# Shaping a minibinder against an Alloprevotella BFN domain protein

The surface this binder covers includes an exposed strand edge, a helix bearing methionine and phenylalanine, and neighbouring loops and charged side chains. It belongs to a BFN domain-containing protein from Alloprevotella.

Target sequence: MKMDPDFIELQAQGITQGATLKSAYILLFKEKGGNNLVPTLINKEEKDIIVSGLRTNFSFTSGLISSLCGALNFQLQYLLFKVSPESLLTAHLFFLQEGLLHSINVSITEGLAVAIGQHKPIYIYKKDLMFLVNINPKEGVIKFPLSSMNLQLLQEALEQAVHNEEYELADQIKKEIQRRTIAEE

Starting minibinder, 94 residues: MTEEEKLKALVEAVREYETLEEAIEVLKEFRKNGATDEELREVIRTLGRNGNYNLMVELLKALGLEKNEEDKEELKKWISIKPEGLNPDGSFKQ

Co-folded model of the target and the binder:
């Protein structure tokens, strides 16, 4: 099967933890054949799911998906990240059946767990990479939008910001937490 | 065309390019064709909002837009996290 020439492969380099925000885990990808790094912020539950996929030769964090693919004669091919017009990262698993590609939209964590667990490549379009790349972790910090953090991480970040007397950051975190509470109503 | 549809079209036009330099030139062309500073700021905010903080900062600087209080407020919606550098060979920071 021919790959789209506009794809860039991302290679998982590892998972690390925030030095001060200990509940924050960072899954780091490297552009194959390039120098760009793509950090992904995940929580502990997500980290445990992904690490399970890395450690097992039976490839799985979702044996059910493997079993369904076998029963329906689908073959997982790759995970593709796309950046939506709203600048949101979305994840898509691609399957081959009878010479045709099929895709499903999945959460980033689900996609990573399945692709890593089955040793399938992870891609992004070249044009999307610029909009996701943090320029350089050698600066000692990585910037994440508050909108990308789950509620547990936001609550822990708020406590740390108040403790450090970073009151403007604390106000922004409170606003993001409130925004999500209103959206649930 | 509504303002929302115009914003989406401008954002999609910038997304067709793969480099910072190309993105800057497209945004400058929008300005020459009548885009207002606020329209350019909203395009830049949309391009960077959920991903690349440094891209947003660089685009604002290149277009002379970095001194606006609204842009400063958008830049506050980010958190800096210092990673523990660690992998089998040492650290990705080493």

All structures and binding effects described here are computed predictions, not laboratory measurements. Every substitution is in the binder, and each design is built from and compared with the working design, meaning the best so far.

## Val14Ser, Thr46Leu, Ile81Glu and Asn87Tyr

Val14 grazes target Phe131, Thr46 makes a backbone hydrogen bond to target Ser87, and Asn87 has no lasting partner. Ile81 rests against target Leu41 and Phe144 and pairs backbones with Ile142. What happens when all four change?

The combination is predicted to be severely damaging, and no reliable bound arrangement emerges. A charge in the hydrophobic site of Ile81 is a plausible cause, though it is not tested alone.

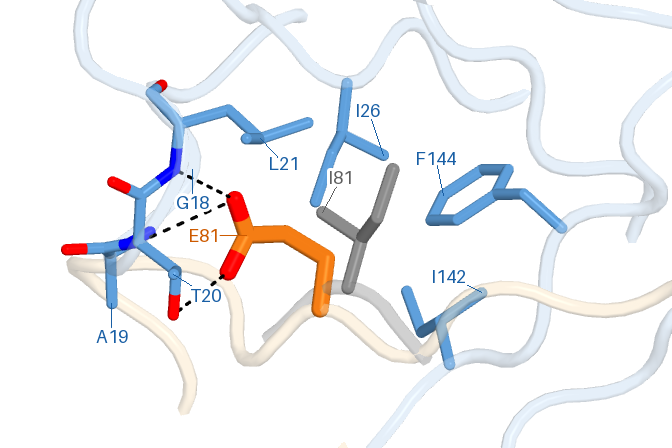
Ile81Glu, with the old side chain gray, the new one orange, and target residues including Leu21, Ile142 and Phe144 blue. In every panel, a dashed line is a polar contact in that particular model; the description keeps to bonds found in a majority of the models.

## Trp78Leu and Lys82Phe

Trp78, on the binder's strand, lies across target Lys143, Phe144 and Pro145, while Lys82 pairs backbones with target Ala19. How do leucine and phenylalanine compare?

This design is expected to be a weaker binder. Phe82 adds contacts with target Thr20 and Val141, but Leu78 misses target Phe144, and binder Tyr53 leaves target Lys143. Losing the broad ring may outweigh the gains.

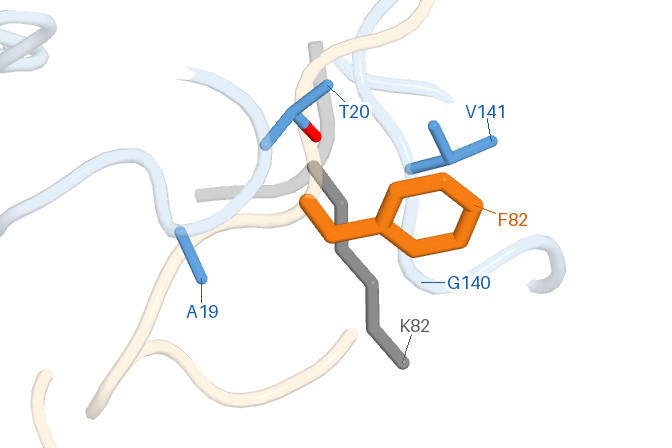
Lys82Phe beside target Ala19, Thr20, Gly140 and Val141.

## Ala23Val and Gly51Leu

Ala23, in helix 2, only brushes target Met130, and loop residue Gly51 skims target Phe131 and nearby residues. What does extra bulk do here?

It is predicted to be advantageous, and this becomes the working design. Val23 meets target Met130, while Leu51 settles against target Val83 and Ser87. Either or both may help by filling space beside hydrophobic surface.

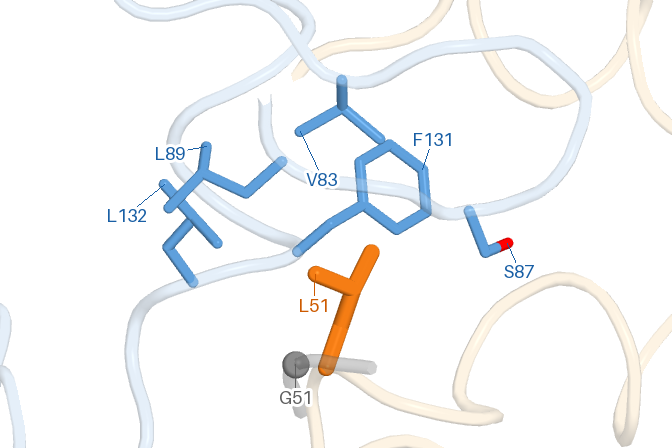
Gly51Leu with target Val83, Ser87, Leu89, Phe131 and Leu132.

## Arg15Ser and Leu55Tyr

Arg15, in helix 1, touches target Val83 and Phe131 and hydrogen-bonds to Ser87. Leu55, in helix 4, also touches target Phe131. What if one shrinks and the other grows?

The pair is predicted to be very harmful. Tyr55 reaches target Met130 too, but Ser15 merely grazes target Lys127. Serine is probably too short to replace arginine's contacts.

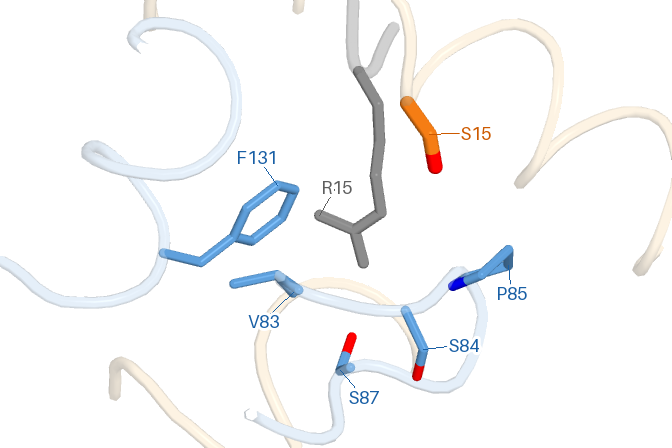
Arg15Ser near target Val83, Ser87 and Phe131.

## Glu18Met, Asn52Asp, Asn54Gln and Ile81Gln

Glu18 lies against target Lys126 and Lys127, Asn52 hydrogen-bonds to the target backbone at Met130, Phe131 and Val133, and Asn54 skirts target Asn134 to Asn136. Ile81 sits against target Leu41 and Phe144. How does replacing them all turn out?

A far weaker binder is expected, with no dependable placement on the target. Aspartate cannot donate hydrogen bonds as asparagine does, and glutamine is polar for a hydrophobic site, so either could be responsible.

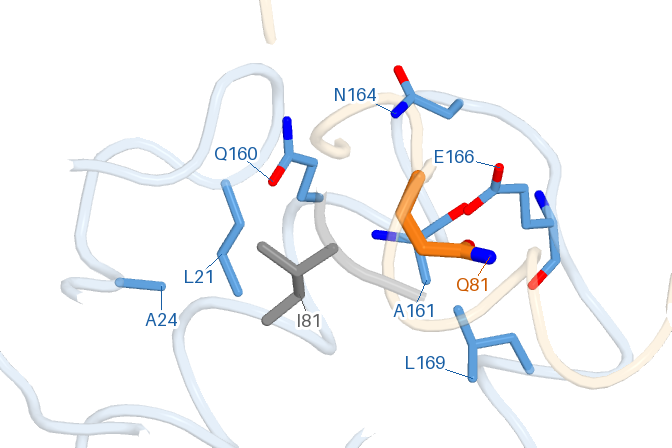
Ile81Gln, laid onto the earlier design's pose, with target residues including Leu21, Ala24 and Leu169.

## Glu16Leu and Lys61Glu

Glu16, in helix 1, now only brushes target Lys127, and Lys61, in helix 4, has no regular target partner. What follows from changing them?

The substitutions are predicted to be helpful and enter the working design. Leu16 still just brushes target Lys127 and Glu61 finds no partner, so the contacts do not explain the gain.

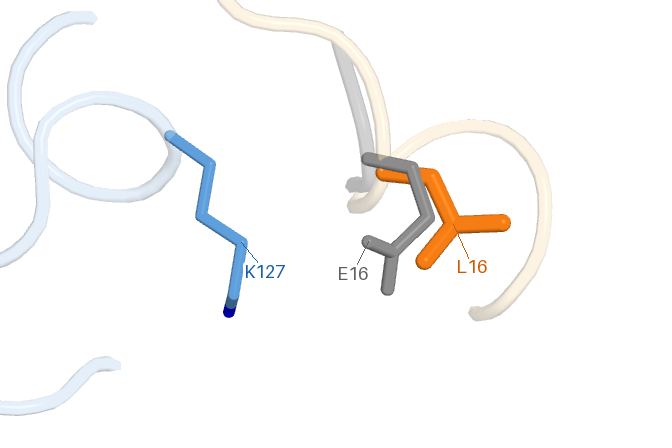
Glu16Leu beside target Lys127.

## Leu47Val and Leu55Ile

These leucines, in helices 3 and 4, both lean on target Phe131. Does their exact shape matter?

The swap is predicted to be tolerated, with no clear change, and the working design stays. Both new residues touch target Phe131, and Ile55 adds Met130. Staying hydrophobic seems sufficient in this pairing.

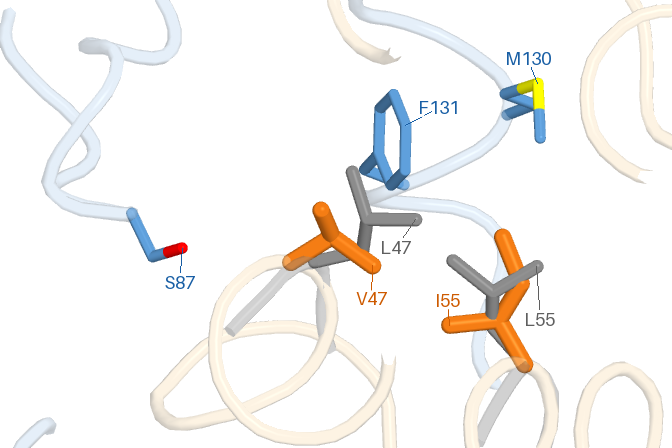
Leu55Ile and Leu47Val with target Ser87, Met130 and Phe131.

## Tyr17Asp, Glu18Tyr, Glu73Lys and Phe92His

Tyr17 skims the target helix around Met130, and Glu18 meets target Lys126 and Lys127 near the like-charged Asp6. Glu73 hydrogen-bonds to target Gln172, while Phe92 covers target Gln13, Gly14, Thr16 and Leu28. What do these scattered substitutions do?

Together they are predicted to be highly damaging. None of the new residues holds a steady contact, so the cost may be spread over several sites.

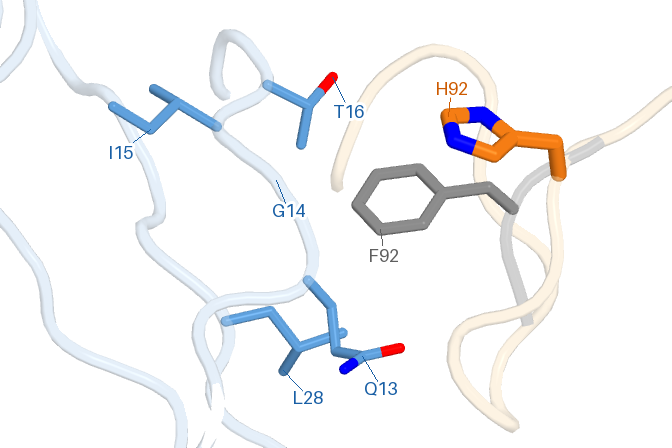
Phe92His with target Gln13, Gly14, Ile15, Thr16 and Leu28.

## Val23Leu, Leu47Lys, Arg49Glu and Asp89Ser

Val23 touches target Met130, and Leu47 target Phe131. Arg49 grazes target Ser87, as Asp89 does target Leu37 and Pro137. How does the altered design fare?

It is expected to be a much weaker binder. Leu23 and Lys47 keep their partners, but Glu49 and Ser89 have none, and binder Arg15 loses target Ser87 and Phe131. Lysine's charge may unsettle this hydrophobic cluster.

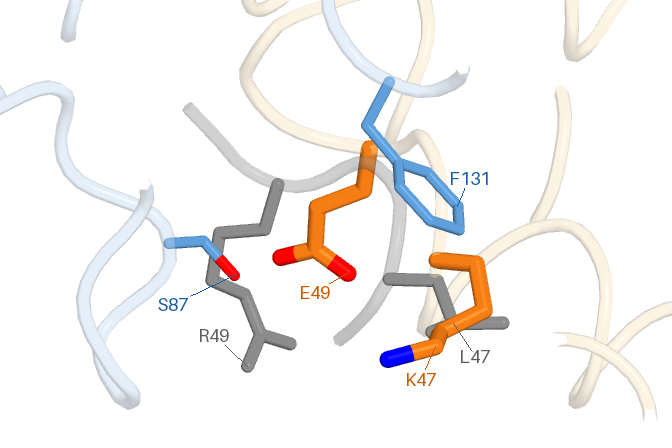
Leu47Lys and Arg49Glu near target Ser87 and Phe131.

## Leu47His and Asn54Asp

Leu47 rests on target Phe131, and Asn54 lightly touches target Asn134 and Asn136. What do histidine and aspartate bring?

Their effect is predicted to be harmful. His47 still meets target Phe131, but binder Arg15 no longer does, and Asp54 only skims target Asn136 and Lys143. Polarity at position 47 is again a suspect.

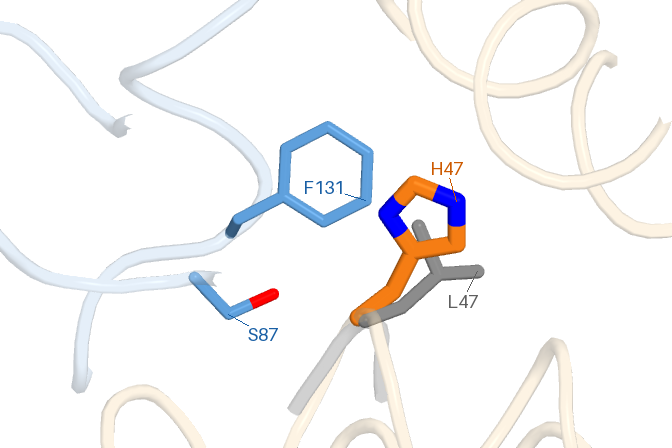
Leu47His beside target Ser87 and Phe131.

## Arg15Asn, Tyr17Trp, Leu55Val and Lys76Arg

Arg15 bonds to target Ser87 and, like Leu55, touches target Phe131, which Tyr17 grazes. Lys76 forms a salt bridge with target Glu168 and touches Gln172. What comes of replacing them?

The set is predicted to be strongly damaging. Val55 and Arg76 preserve their contacts and Trp17 stays peripheral, but Asn15 loses the hydrogen bond and scarcely reaches the target. As with serine, short reach may be the problem.

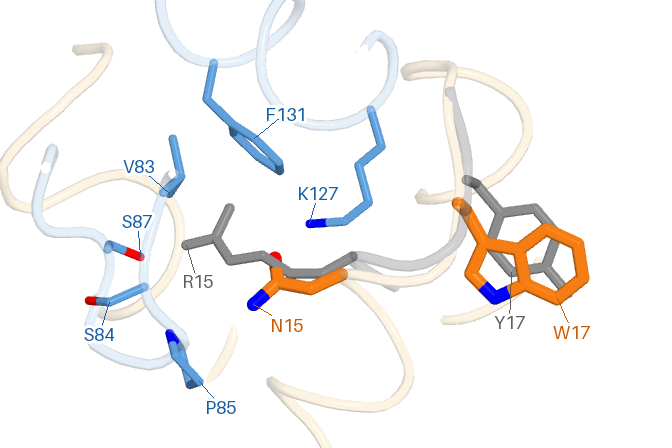
Arg15Asn and Tyr17Trp with target residues including Ser87, Lys127 and Phe131.

## Glu18Asp and Tyr53Leu

Glu18 adjoins target Lys126 and Lys127, and Tyr53, in helix 4, lies along target Lys143. What happens when both get smaller?

A much weaker binder is expected. Asp18 keeps both lysines, whereas Leu53 hardly reaches target Lys143, which also loses its hydrogen bond with binder Ser80. This suggests, without isolating it, a role for the tyrosine ring.

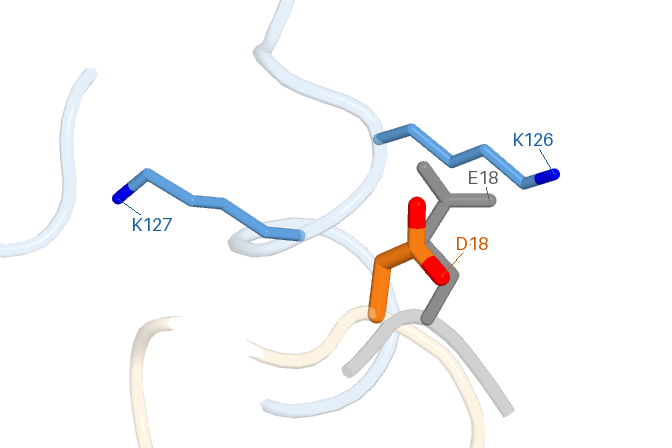
Glu18Asp beside target Lys126 and Lys127.

## Arg15Gln, Leu16Glu, Asp37Glu and Trp78Phe

Arg15 engages target Ser87 and Phe131, Leu16 brushes target Lys127, and Asp37 has no stable partner. Trp78 spans target Lys143 to Pro145. How does this combination compare?

It is predicted to be advantageous and becomes the working design. Gln15 keeps arginine's contacts and adds a hydrogen bond to the backbone of target Ser84. The restored Glu16 meets target Lys127, Glu37 remains unengaged, and Phe78 retains tryptophan's partners. Glutamine's reach and hydrogen bonding may contribute, but no single substitution can take the credit.

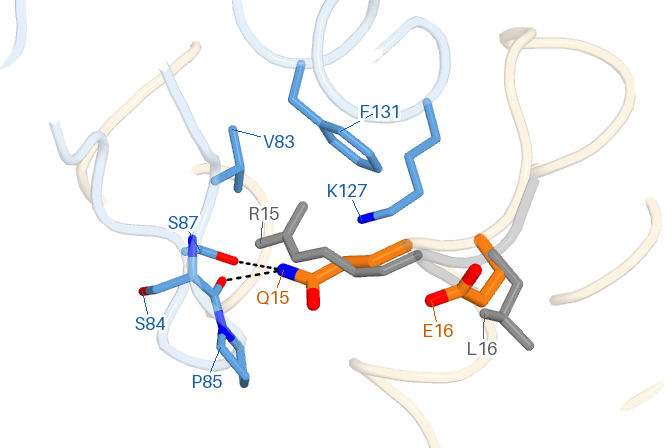
Arg15Gln and Leu16Glu with target residues including Ser84, Ser87, Lys127 and Phe131.

## Glu18Gln, Leu20Phe, Phe78Met and Ser80Glu

Glu18 contacts target Lys126 and Lys127, Leu20 target Met130, and Phe78 target Lys143 to Pro145. Ser80 touches target Val141 and hydrogen-bonds to Lys143. What results from changing these?

The substitutions are predicted to be very harmful. Gln18 gains a hydrogen bond to target Asp6, but Phe20 only grazes target Met130. Met78 retains just target Lys143, to which Glu80 makes no hydrogen bond. A looser fit along the strand is a likely contributor.

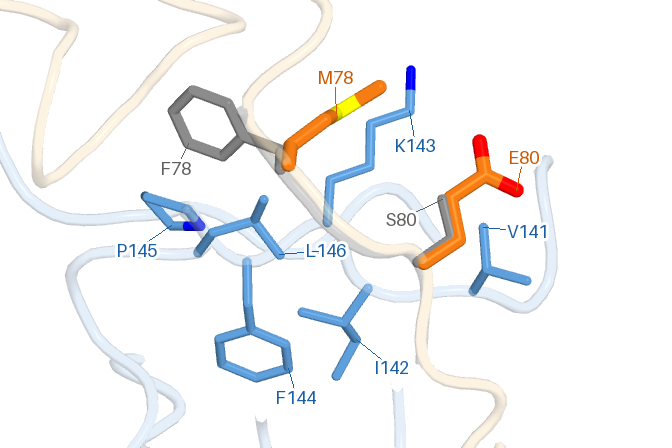
Phe78Met and Ser80Glu along target Val141 to Leu146.

## Glu16Phe, Tyr53Lys, Glu73Gln and Asp89Thr

Glu16 meets target Lys127, Tyr53 meets target Lys143, and Asp89 skims target Leu37 and Pro137. Glu73, in helix 5, hydrogen-bonds to target Gln172 and forms a salt bridge with Lys175. What does a more positive binder do?

It is expected to be a far weaker binder. Phe16, Lys53 and Gln73 make only glancing contact, and Thr89 none that lasts. Removing acids and adding lysine probably suits these target lysines poorly.

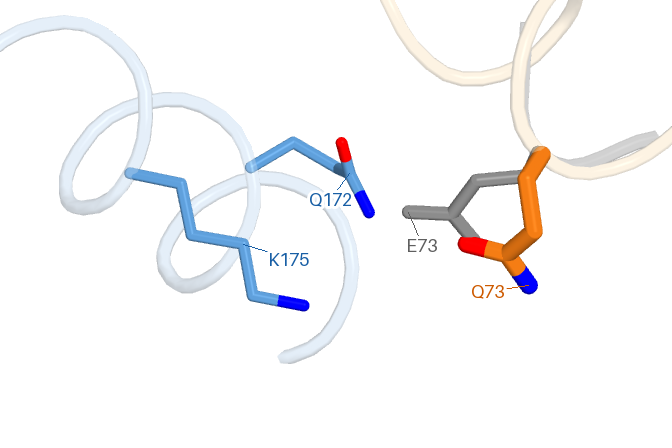
Glu73Gln near target Gln172 and Lys175.

## The final design and what the predictions favor

The best design carries Arg15Gln, Ala23Val, Asp37Glu, Gly51Leu, Lys61Glu and Trp78Phe, and is expected to be a much stronger binder than the start.

Final sequence: MTEEEKLKALVEAVQEYETLEEVIEVLKEFRKNGATEEELREVIRTLGRNLNYNLMVELLEALGLEKNEEDKEELKKFISIKPEGLNPDGSFKQ

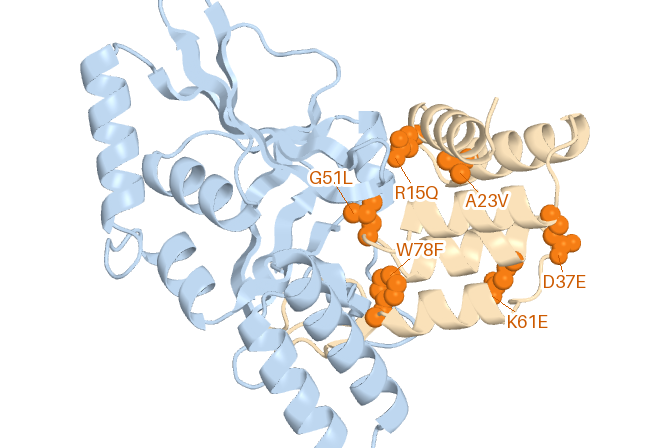
The final complex, with the target pale blue, the binder pale orange and side chains that differ from the start as orange spheres.

The predictions favor a binder strand paired with the target backbone from Ile142 to Leu146, with an aromatic ring at position 78, serine at 80 and hydrophobic isoleucine at 81. Binder Tyr53 flanks it against target Lys143. Around target Met130, Phe131 and Val83, they favor aliphatic side chains at binder positions 20, 23, 47, 51 and 55. Polar contacts come from a long hydrogen-bonding residue such as glutamine at 15, asparagine at 52 and glutamate at 73.

Because substitutions come in groups, these preferences are inferences. The predictions argue against charged or polar residues at binder positions 47 and 81, short side chains at 15, loss of the rings at 53 and 78, and added positive charge facing the target's lysines.